# Designing a minibinder for a Methylobacterium phage tail assembly protein

Target sequence: MDGFTDVPQQQPAPQPAAAPAQAPAGVNPWAVKVTLSKPIEIADANGHVLRRIDELFFREPTAMDIIEVGGNPVHMDVFADDPSSTIRFDGRQMSAMIARLSNTPPPFIGKMAPSDWTYCAWQLAGFFLPAQPRS

Starting binder: SDFERRFEELFEEVFADFSDMDDQMREVARNWARRFALRNPGASREELRRQFRFFLRLARNRWRREQAQ

All structures and outcomes here are computed by a structural model, and none has been verified by measurement.

## Binder helices 2 and 3

Q: What does p.Phe36Tyr do in helix 2 of the starting binder?

A: Predicted affinity is essentially unchanged. Neither ring makes lasting contact with the target, so the added hydroxyl has no evident partner. The starting binder remains the reference, the design that each mutant is built from and compared with.

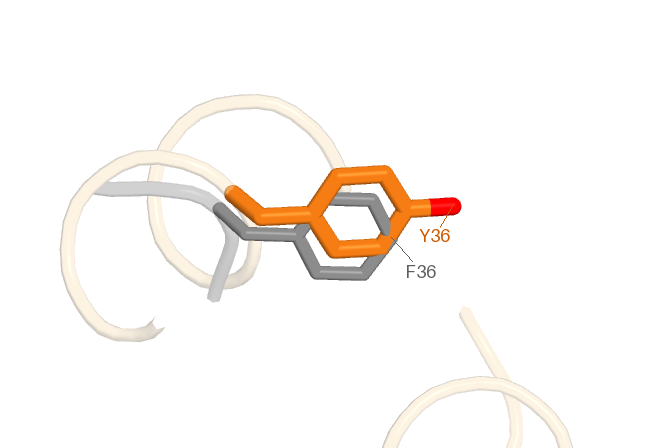
The p.Phe36Tyr site has no target residue near enough to draw; close-ups show old side chains in gray, new ones in orange and target residues in blue. The close-ups each come from a single predicted structure, whose polar contacts are dashed; the text goes by what most predictions agree on, which may be fewer bonds.

Q: How does p.Arg65His, in helix 3, compare?

A: It scores level with the reference and is not kept. Arg65 only grazes target Thr86, and histidine gives up that contact. The binder shifts, its Phe54 gaining target Val78 while its Leu38 leaves target Trp30.

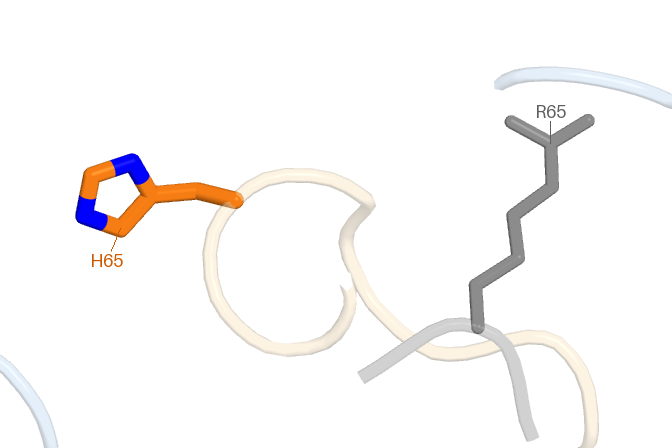
Here p.Arg65His is shown with the old binder overlaid on the new pose and no target residue within drawing range.

Q: What follows from p.Phe55Met, also in helix 3?

A: Predicted affinity is higher, and this mutant becomes the reference. Both side chains rest against target Leu129, but binder Trp32 now also reaches target Ala125, and binder Leu58 reaches target Met76 and Ser85. Flexible methionine may let these neighbours settle more closely, although Trp32 loses a hydrogen bond to the target's Gln123 backbone.

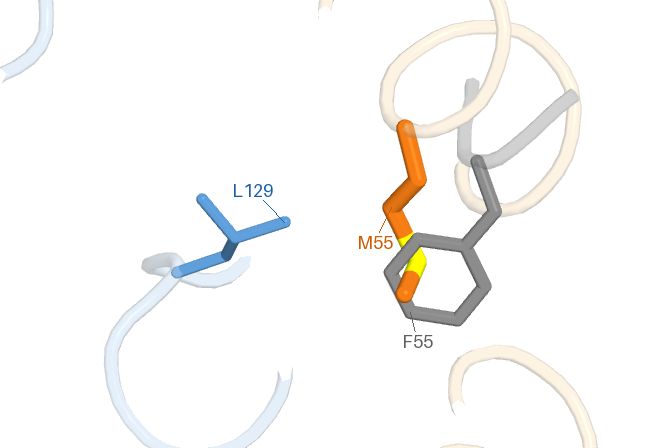
The substitution p.Phe55Met lies beside target Leu129.

## The target's Ile87 strand and the binder's loop

Q: What happens with p.Arg62Gln in helix 3?

A: The mutant is inferior by the score and is dropped. Arg62 hydrogen-bonds through its backbone to target Thr86, bonds to the backbone of target Ile87, and lies against Ile87, Phe89 and Trp122. Glutamine keeps only Trp122 and the binder moves, suggesting that arginine's reach matters.

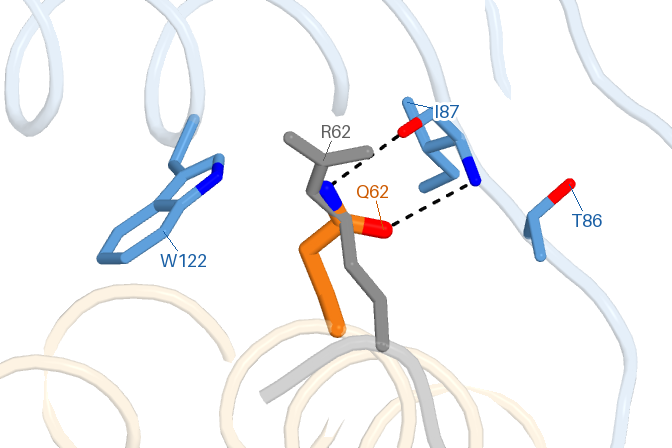
Target Thr86, Ile87 and Trp122 surround p.Arg62Gln, with the old binder superimposed on the new pose.

Q: Does p.Asp20Glu, in a binder loop, matter?

A: The score hardly moves, and the reference stands. The substitution preserves the charge, and neither acid engages the target.

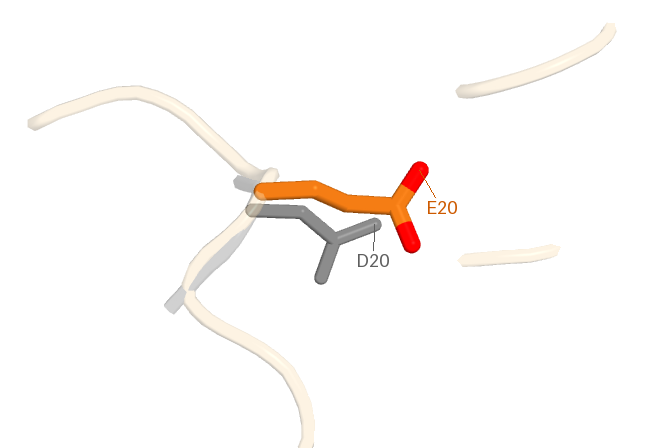
No target residue is near enough to appear with p.Asp20Glu.

## Around target Trp122, Phe127 and Gln132

Q: How does p.Asn31Asp/p.Trp32Tyr/p.Phe36Trp fare in helix 2?

A: Predicted affinity is far lower, and the mutant is discarded; the model cannot place it reliably. In the reference, Asn31 hydrogen-bonds to target Gln123 and Phe36 brushes target Ala131. Trp32 bonds to the target's Trp122 backbone and covers Trp122, Ala125, Gly126 and Leu129. Losing that broad indole is a plausible cause, but the three effects cannot be separated.

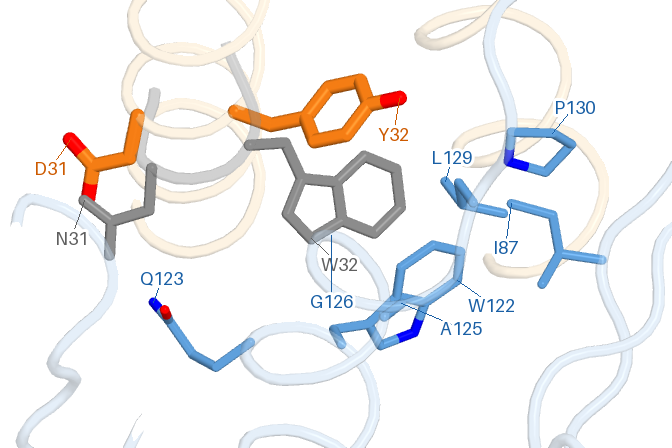
Both p.Trp32Tyr and p.Asn31Asp appear with target residues including Trp122, Gln123, Gly126 and Leu129.

Q: What about p.Arg35Glu/p.Phe54Arg/p.Met55Ser, spanning both helices?

A: This mutant is far inferior by the score, has no dependable placement and is set aside. Arg35 normally forms a salt bridge with target Glu60 and leans on Phe127, while binder Phe54 and Met55 meet target Gln132 and Leu129. Glutamate could repel Glu60, and serine may be too short for Leu129, though neither is tested alone.

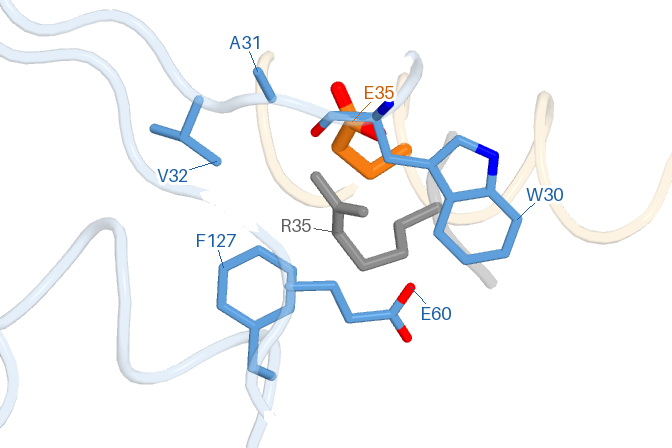
The p.Arg35Glu site is drawn with target Trp30, Glu60 and Phe127.

Q: What comes of p.Gln51Trp/p.Arg62Phe/p.Glu66Asn along helix 3?

A: Predicted affinity is much lower, so none is retained. Trp51 spreads over the target loop from Leu129 to Pro133 but forfeits Gln51's hydrogen bonds to its backbone. Phe62 touches only target Trp122, Asn66 loses Glu66's hydrogen bond to that residue, and the binder shifts. Added aromatic surface apparently cannot replace these interactions.

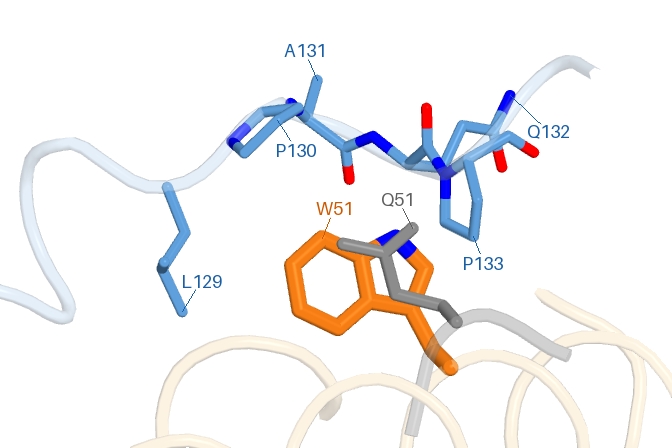
The substitution p.Gln51Trp faces the target loop from Leu129 to Pro133.

Q: How does p.Phe36Tyr behave with Met55 in place?

A: Again the score is about the same, and Phe36 stays. Tyrosine loses only a faint contact with target Ala131, while binder Asn61 gains a hydrogen bond to the target's Pro83 backbone.

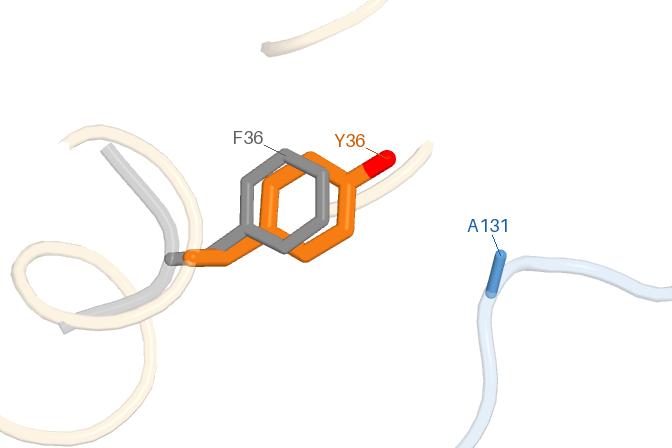
Target Ala131 is drawn next to p.Phe36Tyr.

## Helix 3 and target residues 83–89

Q: What is the effect of p.Leu58Ala/p.Arg62Leu/p.Glu66Gln?

A: Predicted affinity is lower, and the reference holds. Leu58 nestles against target Met76, Ser85, Thr86 and Ile87, whereas alanine just reaches Ile87. Leu62 retains target Ile87 and Trp122, and Gln66 retains Trp122, but both lose their hydrogen bonds. The binder shifts, and any of these losses could contribute.

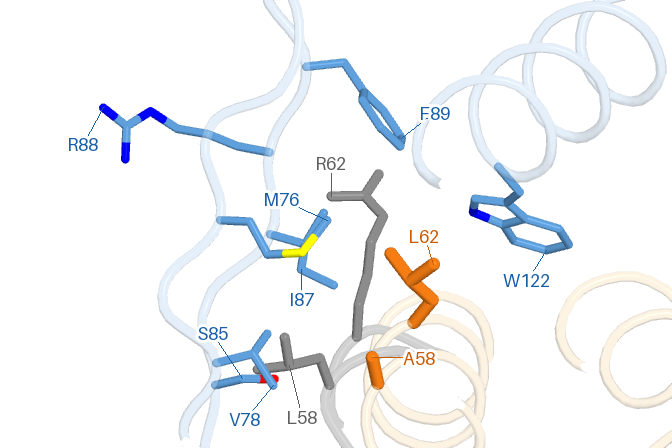
The substitutions p.Arg62Leu and p.Leu58Ala are shown with target Met76, Ser85, Ile87, Phe89 and Trp122.

Q: And p.Arg65Lys on its own?

A: It ties with the reference and is not adopted. Lysine keeps the positive charge but loses contact with target Thr86, which seems dispensable at this position.

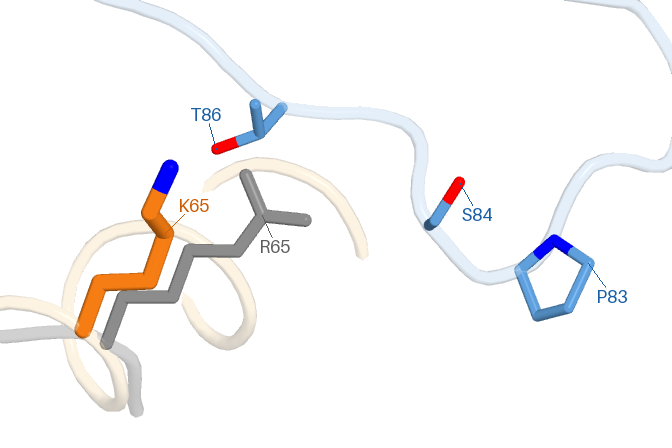
Target Pro83, Ser84 and Thr86 lie near p.Arg65Lys.

## The target's Leu129 loop and Trp122 helix

Q: Where does p.Arg30His/p.Met55Arg/p.Arg65Lys stand?

A: It is superior by the score, and all three substitutions enter the reference. Arg55 still lies against target Leu129 and adds hydrogen bonds to the backbone of Leu129 and Pro130. Binder Arg50 also gains a bond to target Gln132. Position 30 makes no lasting contact and Lys65 alone was neutral, so Arg55 is the likeliest contributor, though it is not isolated.

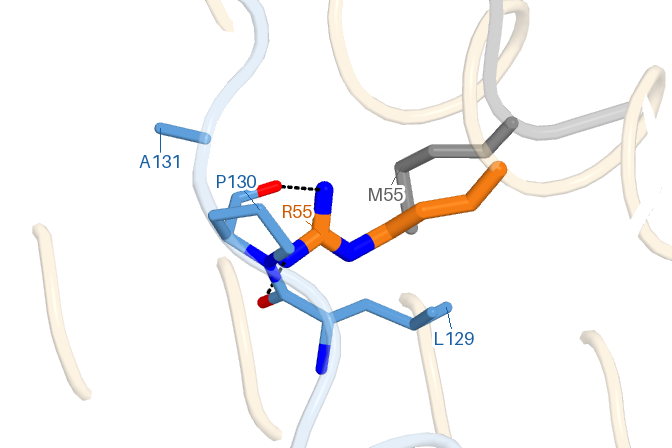
The substitution p.Met55Arg sits alongside target Leu129, Pro130 and Ala131.

Q: What does p.Glu27Phe/p.Ala43Gly/p.Ala59Val bring?

A: Predicted affinity is sharply lower, and it is not carried forward. Phe27 in helix 2 only skims the target, loop position 43 stays clear of it, and Val59 in helix 3 meets target Trp122 as alanine did. These contacts explain little. Branched valine might crowd the site, since binder Trp63 loses target Trp122, and binder Asn61 and Arg62 lose contacts with target Thr86.

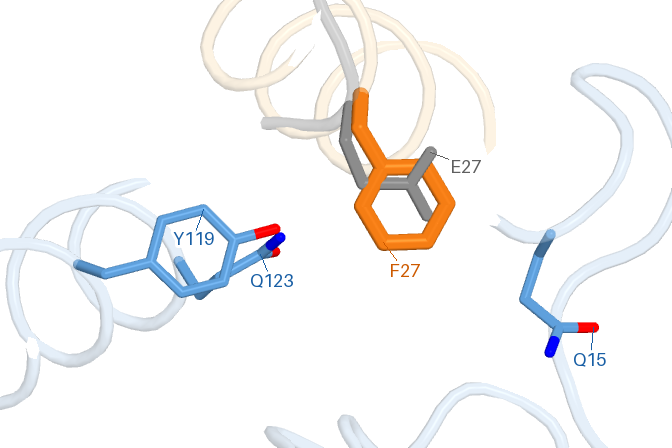
Target Gln15, Tyr119 and Gln123 accompany p.Glu27Phe.

Q: How does p.Arg62Gln perform with Arg55 present?

A: Once more it is inferior by the score, so Arg62 stays. Glutamine touches target Trp122 but loses Ile87, Phe89 and the hydrogen bond to Thr86. Seeing this in two backgrounds supports a need for arginine's long side chain.

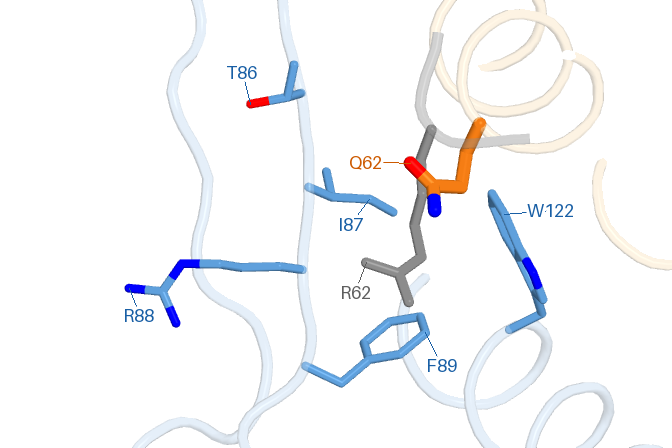
Here p.Arg62Gln appears with target Thr86 through Phe89 and Trp122.

## The target's Gln132 region and the binder's periphery

Q: What results from p.Phe3Leu/p.Arg50Asn/p.Gln51Thr?

A: Predicted affinity is similar, leaving the reference in place. Position 3 has no stable target contact. In helix 3, Asn50 loses Arg50's hydrogen bonds to target Gln132 and Pro133, but also removes a positive charge near target Arg134. Thr51 bonds to the backbone of target Ala131 instead of Gln132. Gains and losses may cancel.

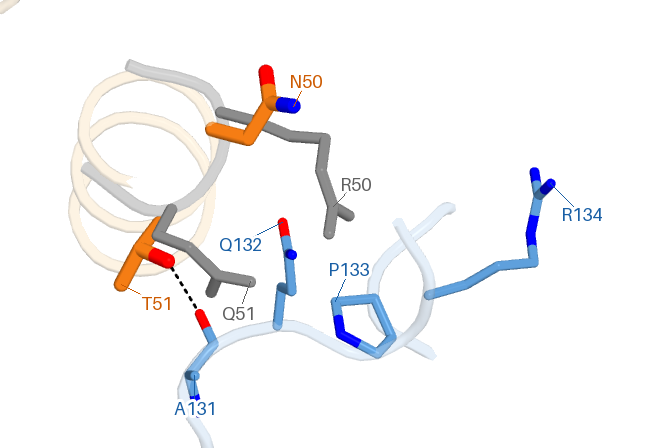
The substitutions p.Gln51Thr and p.Arg50Asn are drawn with target Ala131 through Arg134.

Q: How does p.Met25Arg, in helix 2, compare?

A: The score shows no real difference, and Met25 remains. Both residues lie against target Trp122, where arginine's aliphatic stem can presumably stand in for methionine.

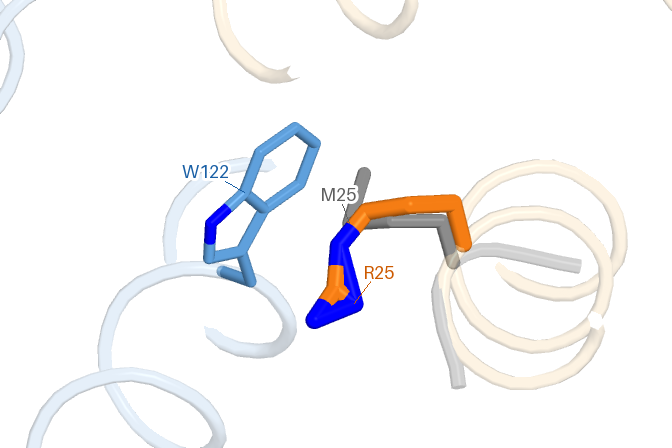
Target Trp122 is shown beside p.Met25Arg.

Q: What does p.Phe3Lys do in helix 1?

A: Predicted affinity is little changed, and it is not kept. Neither residue contacts the target consistently, which probably explains the tolerance.

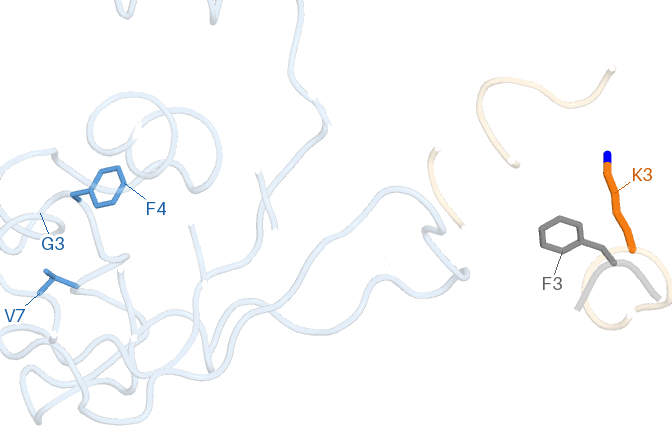
The p.Phe3Lys site is drawn with target Gly3, Phe4 and Val7.

## The whole interface

The best design carries p.Arg30His/p.Phe55Arg/p.Arg65Lys relative to the start. Its predicted affinity is far higher, and its interface is modelled with confidence.

Final binder: SDFERRFEELFEEVFADFSDMDDQMREVAHNWARRFALRNPGASREELRRQFRFRLRLARNRWRKEQAQ

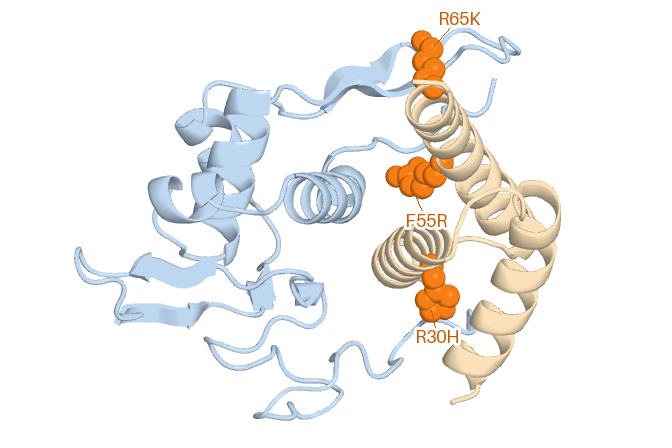
The final complex has the target in pale blue, the binder in pale orange and side chains that differ from the start as orange spheres.

The predictions favor two binder helices enclosing target Trp122 and Leu129. The clearest preferences are in helix 3. Arginine at 62 spans target Ile87, Phe89 and Trp122. Position 55 suits a long, flexible side chain against target Leu129: methionine beats phenylalanine, and arginine can also bond to the loop's backbone.

Evidence from combined substitutions is less certain. It favors a broad indole at binder position 32, a positive charge at 35, leucine at 58, small alanine at 59 and glutamate at 66 to hydrogen-bond with target Trp122. Polar side chains suit binder positions 31 and 51, facing target Gln123 and the Gln132 loop. Binder positions 3, 20, 25, 36 and 65 tolerate the single substitutions tried.

The predictions argue against replacing binder Arg62 and, more tentatively, against shrinking Trp32 or Leu58, placing an acid near target Glu60, or trading hydrogen bonds for aromatic bulk.